# Fitting a nanobody to a charged helical face of ribosome-binding factor A

A surface that mixes charged and hydrophobic side chains asks two things of a binder: it must cover the nonpolar patches, and it must offer partners to the polar groups it takes out of water. This site on ribosome-binding factor A from the Parcubacteria group posed that problem. Its helices and an adjoining loop carry acids and bases close beside aromatic and aliphatic residues.

Target sequence: MPVDRMDRINELIRRQLSELFARELDLPHESFVTITRVNTSRDLSVCTISVSIAPDDAAKEILQYLEKRAVFFHHVLNEKITLRKIPKVRFTLDTTERHAARIEQLLNDIAKDGSQDKTSPHTP

Starting nanobody (VHH) sequence: QVQLQESGGGLVQAGGSLRLSCAASGSVSSLNWMTWYRQAPGKQREWVATMTSRGSTYYASSVEGRFTLSRDNAKNTVYLQMNSLKPEDTAVYYCNLPPGTSEYWGQGTQVTVSS

Predicted structure:
């Protein structure tokens, strides 16, 4: 089936924000944030970014940190992406997938023994 | 408590330059995410530029190539160098600093660009 327009928009936003997270975020030592889902409304008014955050006891603080900077993320997306309208950015914590994805990622990291594909967004 | 004071505004001819300063005082922990906004009469406040915690600078497309952010950590001050000014740059310029969960704003400095 053809790729839905919203799926293309969500993936573009996910890639741009993942790059910004890697380059610009000043997270506490040993913290980790991964974008697990992007959902943009069809009228392009709002974009909800689901994030997985480790460790668990830092998740609330880091989510607040991201939300304080949502206006910045909106403006940078507006400068980097050519769309009719760039949605307002909102963040939400992805807790339902966190435990299974986190365990799977740790097992994959152990099995790898060395450098592997580091550019993929991963499902923690 | 943090206080922000903008300075360096004024009247300048089109094509001219100004350097704005935003000085932070009080219990300043960092200048990270210091942001400039501007507001022309009757318009919504517009984002101009941000300096991130990593020292990267981001600009609105309307000012990119003409405006430059810099900082002096010893003076707790961020600068906005504005070159090739246009009449549409006329506005009150505000600095903003959001440390942790707090947010601080200066009172603004007027920039007027005559044709």
């Amino acid at each position: 089936m053809p790729v839905d327009r919203m799926d293309r928009i969500n993936e573009l936003i996910r890639r741009q924000l993942s790059e910004l997270f890697a380059r610009e975020l000043d997270l506490p030592h040993e913290s980790f944030v991964t974008i697990t889902r992007v959902n943009t409304s069809r009228d392009l008014s709002v974009c909800t970014i689901s994030v997985s955050i480790a460790p668990d006891d830092a998740a609330k603080e880091i989510l607040q940190y991201l939300e304080k900077r949502a206006v910045f993320f909106h403006h940078v997306l507006n400068e980097k992406i050519t769309l009719r309208k760039i949605p307002k950015v909102r963040f939400t914590l992805d807790t339902t997938e966190r435990h299974a994805a986190r365990i799977e990622q740790l097992l994959n990291d152990i099995a790898k023994d060395g450098s592997q594909d580091k550019t993929s967004p991963h499902t923690p | 408590q943090v206080q922000l004071q903008e300075s360096g505004g004024g009247l300048v001819q089109a094509g001219g330059s100004l350097r704005l300063s935003c000085a932070a005082s009080g219990s300043v922990s960092s200048l990270n995410w210091m942001t400039w906004y501007r507001q022309a009469p009757g318009k919504q406040r517009e984002w101009v530029a941000t300096m991130t915690s990593r020292g990267s600078t981001y600009y609105a497309s309307s000012v990119e190539g003409r405006f430059t952010l810099s900082r002096d950590n010893a003076k707790n001050t961020v600068y906005l160098q504005m070159n090739s000014l246009k009449p549409e740059d006329t506005a009150v310029y505000y600095c903003n600093l959001p440390p942790g969960t707090s947010e601080y704003w200066g009172q603004g400095t007027q920039v007027t660009v005559s044709s």

Residues are numbered sequentially along each chain, not by an antibody scheme. Nothing here was measured, and every structure and outcome is a computed prediction.

In the starting model, the binder's CDR2 gathered around target Glu24. Binder Trp33, in CDR1, lay against target Glu24, Arg69 and Phe72, framework Trp47 rested on target His75, and CDR3 reached target Arg69. Each step changed the best design so far, called the template, and was compared with it.

## 1. Tyr58→Glu + Gly100→Leu

Binder Tyr58, in CDR2, hydrogen-bonded to target Glu24 and packed against Glu24, Phe72 and Val76. Gly100, in CDR3, only grazed target Lys68 and Arg69. For this variant, the interface was predicted to bind far worse, and the template stayed.

No reliable pose emerged. Glutamate would remove an aromatic ring and put negative charge beside target Glu24, a plausible cause, although Leu100 may have contributed.

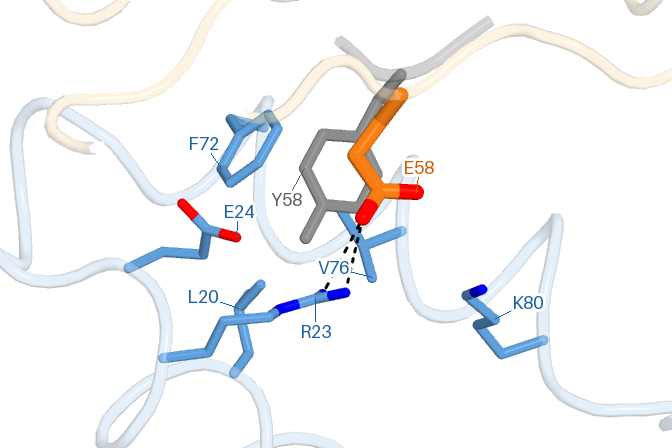
Tyr58→Glu near target Glu24, Phe72 and Val76, with the old side chain gray, the new one orange and target residues blue. Throughout, dashed lines are the polar contacts of just the one model drawn; the discussion ignores those that don't recur across predictions.

## 2. Thr52→Gly + Gly100→Ile

Binder Thr52, in CDR2, hydrogen-bonded to target Glu24 and leaned on it and on Phe72, while Gly100 had little contact. The pair was likely on par with the template and was not kept.

Gly52 hardly reached Glu24, but binder Ser53 gained hydrogen bonds to that residue. The Ile100 backbone bonded to target Lys68, while binder Pro98 lost its bond to Arg69. Gains and losses may have cancelled.

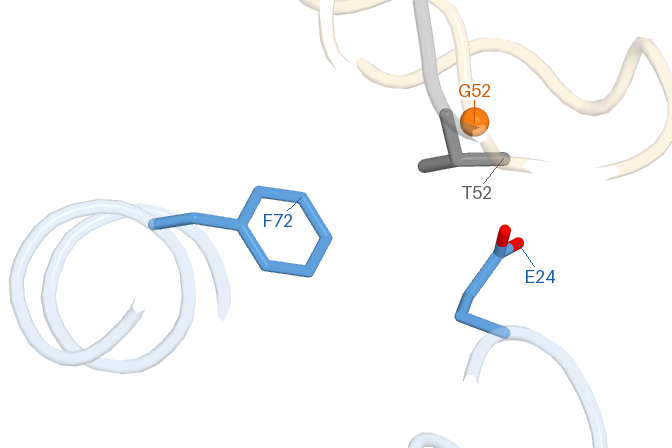
Thr52→Gly beside target Glu24 and Phe72.

## 3. Ser53→Gly + Tyr58→Asp

Binder Ser53, in CDR2, bonded to the backbone of target Glu24 and touched Asp26; Tyr58 spanned target Glu24, Phe72 and Val76. These changes were predicted to be strongly unfavorable for binding and were dropped.

The complex could not be modelled with confidence. As in step 1, an acid replaced the ring next to an acidic target residue, though losing the serine hydroxyl could also have mattered.

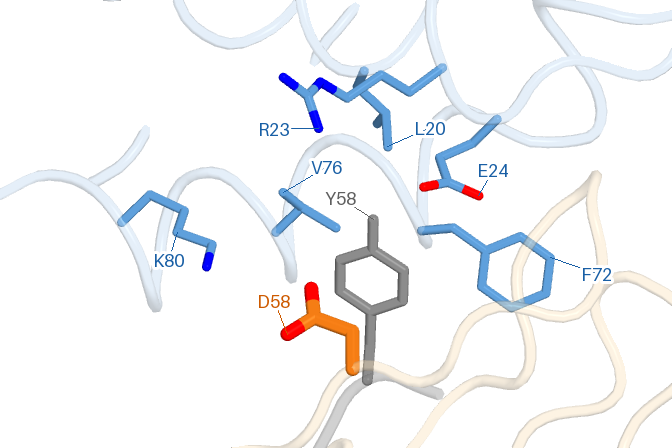
Tyr58→Asp near target Glu24, Phe72 and Val76.

## 4. Pro98→Leu + Gly100→Glu

In CDR3, binder Pro98 made a backbone hydrogen bond to target Arg69, and Gly100 brushed Lys68 and Arg69. Following these changes, the complex was predicted to be more stable, and this became the template.

Leu98 kept the backbone bond and added packing against target Lys68 and Arg69, whose long aliphatic stems can suit a leucine. Glu100 bonded to Arg69 through its backbone, with no salt bridge. Together these additions apparently outweighed the loss of binder Ser53's bond to the Glu24 backbone.

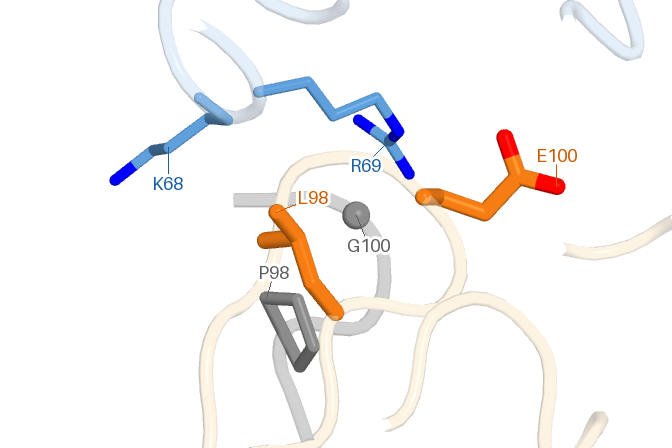
Pro98→Leu and Gly100→Glu with target Lys68 and Arg69.

## 5. Glu100→Arg + Glu103→Asp

Binder Glu100 held target Arg69 through its backbone, and Glu103, also in CDR3, scarcely met target Lys68. The short version: likely better binding. Both changes joined Leu98 in the template.

Arg100 preserved the backbone bond, lay along target Tyr65, formed a salt bridge with Glu61 and bonded to the backbone of Asp26. Asp103 formed a salt bridge with target Lys68. Each new charge thus found an opposite partner, but their shares of the gain could not be separated.

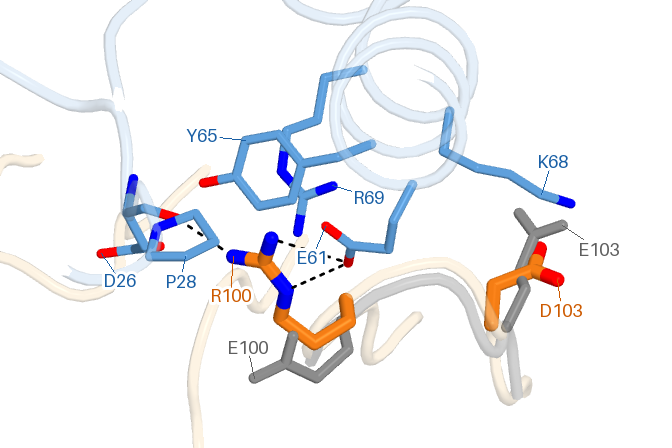
Glu100→Arg and Glu103→Asp among target Asp26, Glu61, Tyr65, Lys68 and Arg69.

## 6. Tyr59→His + Thr101→Ile

Binder Tyr59, in CDR2, was only just in reach of target Glu79. Thr101, in CDR3, packed against target Glu61, Gln64 and Tyr65. The variant was predicted to bind about as well as the template, which stayed.

His59 remained peripheral. Ile101 kept Gln64 and Tyr65 and exchanged Glu61 for Lys68. Both threonine and isoleucine are β-branched, so shape may have counted for more here than the hydroxyl.

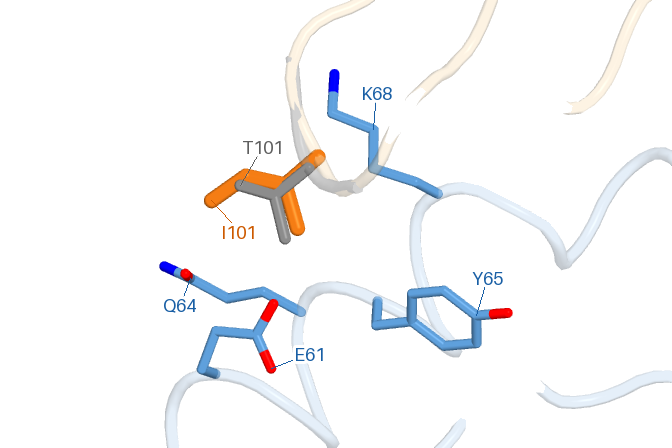
Thr101→Ile with target Glu61, Gln64, Tyr65 and Lys68.

## 7. Asn32→Ser + Arg100→Tyr

Binder Asn32, in CDR1, had no persistent target contact, whereas Arg100 engaged target Asp26, Glu61, Tyr65 and Arg69. The result was likely a binder comparable to the template, and it was not adopted.

Tyr100 gave up the salt bridge and the Asp26 bond, but packed against target Pro28, Glu61 and Tyr65 and retained the backbone bond to Arg69. Ser32 grazed target Asp26, against which binder Ser53 and Arg54 now packed. Added packing seems to have made up for the lost polar contacts.

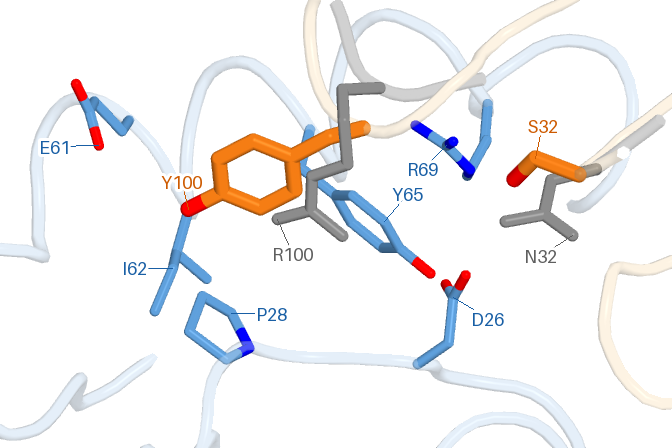
Arg100→Tyr and Asn32→Ser near target Asp26, Pro28, Glu61, Tyr65 and Arg69.

## 8. Leu98→Pro + Arg100→Pro

Binder Leu98 packed against target Lys68 and Arg69, and both it and Arg100 made backbone bonds to Arg69. The two prolines were computed to be highly unfavorable for binding and were discarded.

Pro98 made no lasting contact, and Pro100 merely brushed target Lys68. Binder Thr101 left Gln64 and Tyr65, and Ser53 lost its bond to Asp26. Proline at 98 had bonded to Arg69 in the starting design, so the trouble may have been a run of prolines from 98 to 100 stiffening the loop in an unsuitable shape.

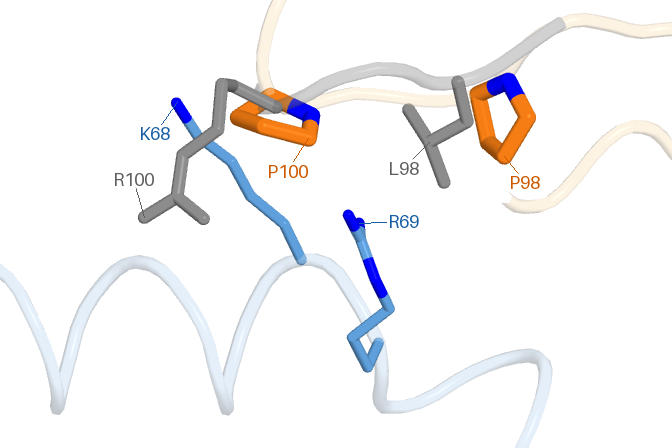
Arg100→Pro and Leu98→Pro near target Lys68 and Arg69, with the old binder laid onto the new pose.

## 9. Trp33→Arg + Tyr58→His

In this template, binder Trp33 covered target Glu24, Arg69 and Phe72 and bonded to Asp26. Tyr58 packed against target Leu20, Glu24, Phe72 and Val76 and still bonded to Glu24. With both replaced, the complex was predicted to be much less stable, so the template stood.

There was no dependable pose to inspect. Two large aromatics had been taken off Phe72 at once, and Arg33 might also have been repelled by target Arg69.

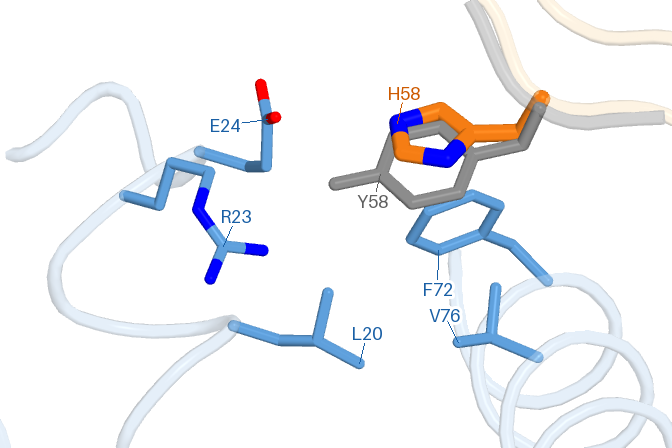
Tyr58→His near target Leu20, Glu24, Phe72 and Val76, with the variant laid onto the earlier design's pose.

## 10. Trp33→Leu + Tyr58→His

The same binder aromatics were changed, both of which had contacted target Glu24 and Phe72, now with an uncharged residue at 33. In brief, binding was likely far worse, and neither change was kept.

Leu33 still touched target Arg69 and Phe72. His58 packed against Phe72, Val76 and Glu79 and bonded to Glu79. Neither held Glu24, and binder Arg100 lost Asp26 and Tyr65. Charge repulsion at 33 was therefore not needed for a large loss; the smaller side chains probably could not span the patch.

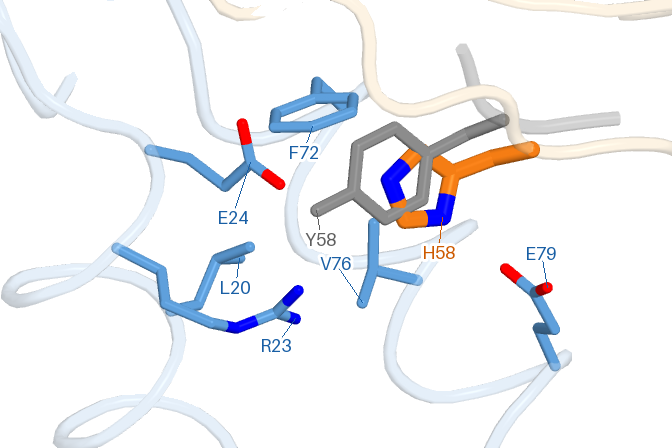
Tyr58→His with target Glu24, Phe72, Val76 and Glu79.

## 11. Tyr59→Leu + Thr101→Gly

Binder Tyr59 sat at the fringe by target Glu79, and Thr101 rested on target Glu61, Gln64 and Tyr65. This interface was predicted to bind worse, and the template was retained.

Leu59 was just as marginal, while Gly101 only skimmed target Lys68. Binder Arg100 lost its backbone bond to Arg69, and Trp33 its bond to Asp26. Considering step 6, glycine was the likelier cause, since it would both remove packing and loosen CDR3.

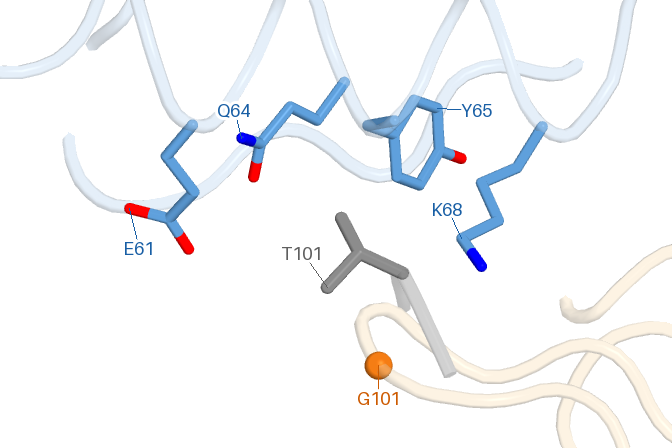
Thr101→Gly beside target Glu61, Gln64, Tyr65 and Lys68.

## 12. Thr52→Trp + Tyr58→Glu

Binder Thr52 and Tyr58 both packed against and bonded to target Glu24, with Tyr58 also covering the neighboring hydrophobic patch. This was likely a much poorer binder than the template and was set aside.

No convincing pose was found. Glu58 had accompanied the same outcome in step 1, and a bulky indole at 52 may additionally have crowded Glu24.

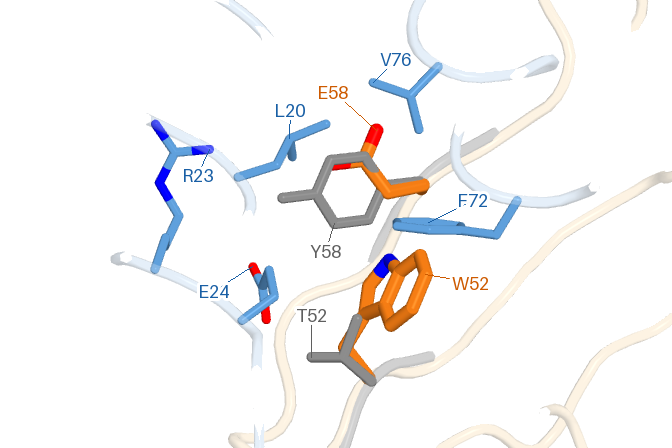
Tyr58→Glu and Thr52→Trp near target Glu24, Phe72 and Val76, with the variant laid onto the earlier design's pose.

## 13. Thr50→Tyr + Leu98→Glu

Binder Thr50, in CDR2, touched target Phe72, and Leu98 lay against target Lys68 and Arg69. The combination was predicted to be very unfavorable for binding and went no further.

Locally it looked attractive: Tyr50 kept Phe72 and bonded to target Arg69, and Glu98 formed salt bridges with Lys68 and Arg69. However, the backbone bond at 98 disappeared, binder Tyr58 lost its packing on Leu20 and Glu24, and Arg100 lost its bridge to Glu61. The new interactions apparently came at the expense of the wider fit.

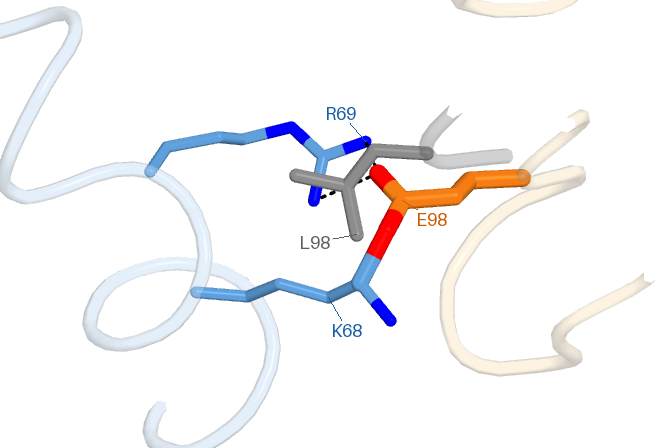
Leu98→Glu with target Lys68 and Arg69.

## 14. Ser53→Arg + Leu98→Phe

Binder Ser53 hydrogen-bonded to target Asp26, while Leu98 packed against target Lys68 and Arg69 and bonded to the latter. After these changes, the modelled complex was far less stable, and the template remained.

Arg53 bonded to the backbone of target Arg23 instead of pairing with Asp26. Phe98 kept only the packing on Arg69. Binder Trp33 lost its bond to Asp26, Arg54 its bond to the Leu25 backbone, and Tyr58 its packing on Glu24. Either larger side chain could have displaced the binder.

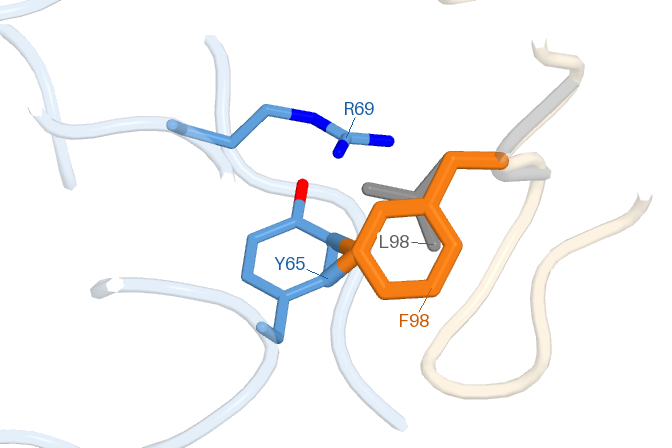
Leu98→Phe near target Tyr65 and Arg69, with the old binder laid onto the new pose.

## 15. Ser56→Asn + Tyr58→Ser

Binder Ser56, in CDR2, and Tyr58 each hydrogen-bonded to target Glu24. The prediction, in short, was far worse binding, and the pair was dropped.

No trustworthy pose resulted. Serine keeps a hydroxyl at 58 but lacks the ring that covered target Leu20, Phe72 and Val76, and is probably too short to reach Glu24. The effect of Asn56 remained unresolved.

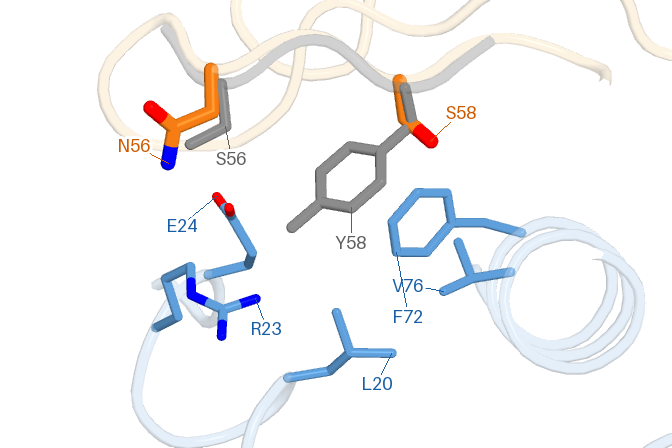
Tyr58→Ser and Ser56→Asn near target Leu20, Glu24, Phe72 and Val76, with the variant laid onto the earlier design's pose.

## 16. Ser53→Ala + Leu98→Gly

Binder Ser53 supplied a hydroxyl to target Asp26, and Leu98 supplied packing against target Lys68 and Arg69. The variant was expected to bind much worse, leaving the template in place.

Its placement on the target was uncertain. Trimming both side chains would remove contacts in separate loops, and glycine may also have made CDR3 too mobile.

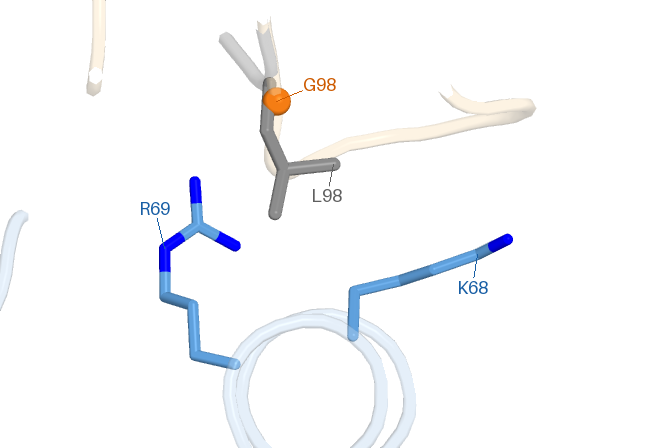
Leu98→Gly near target Lys68 and Arg69, with the variant laid onto the earlier design's pose.

## 17. Tyr58→Leu + Thr101→Gln

Binder Tyr58 linked target Glu24 to Leu20, Phe72 and Val76, and Thr101 packed against target Glu61, Gln64 and Tyr65. The result was likely a far weaker binder than the template and was not kept.

Again no pose could be relied on. Leucine is hydrophobic but offers neither a flat ring nor a hydrogen bond to Glu24, which may explain the loss, though Gln101 could share responsibility.

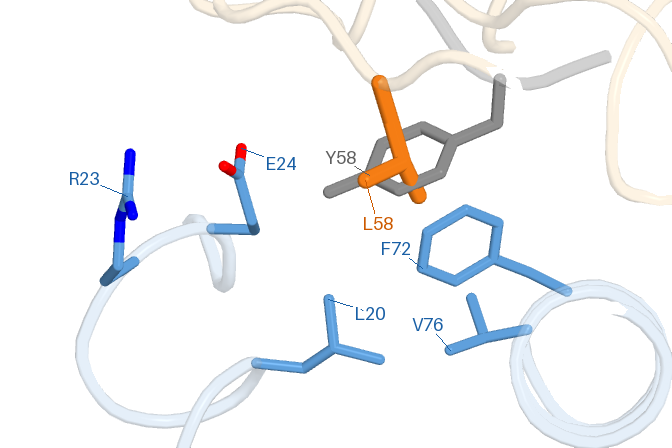
Tyr58→Leu near target Leu20, Glu24, Phe72 and Val76.

## The best design

The template from step 5 was the best overall, with a confidently modelled interface and far better predicted binding than the start. It differed only in CDR3, by Pro98→Leu + Gly100→Arg + Glu103→Asp.

Final sequence: QVQLQESGGGLVQAGGSLRLSCAASGSVSSLNWMTWYRQAPGKQREWVATMTSRGSTYYASSVEGRFTLSRDNAKNTVYLQMNSLKPEDTAVYYCNLLPRTSDYWGQGTQVTVSS

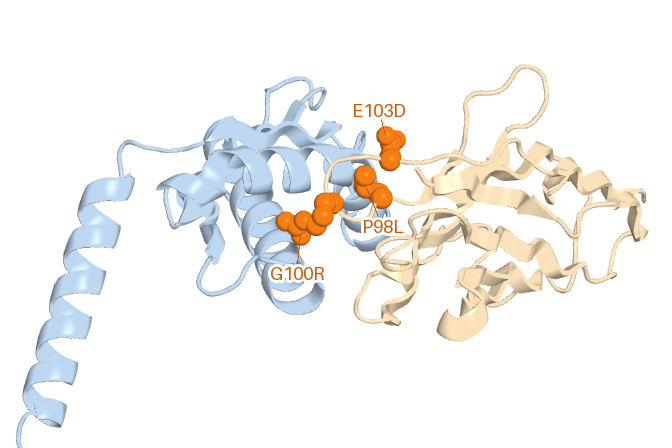
The whole final complex, with the target pale blue, the binder pale orange and side chains that differ from the start as orange spheres.

## What this target wants from a binder

The predictions favored large aromatics over target Phe72: tryptophan at binder position 33 and tyrosine at 58. Every variant lacking Tyr58 fared far worse, though each carried a second change. Around target Glu24 and Asp26, the favored design used small hydroxyl-bearing residues at 52, 53 and 56, with some latitude at 52. Binder Thr50 and Trp47 extended the packing over target Phe72 and His75.

In CDR3, the predictions favored leucine at 98 against target Lys68 and Arg69, with the loop's backbone bonding to Arg69. Position 100 suited arginine or tyrosine lying along target Tyr65, position 101 a β-branched residue, and position 103 an aspartate facing Lys68.

They argued against acids or smaller residues at 58, glycine at 98 or 101, and a string of prolines in CDR3. Variants with extra bulk at 50, 52 or 53 also did poorly, although none isolated that effect. New salt bridges accompanied better predicted binding when they added to the existing fit, but did not compensate when that fit was disturbed.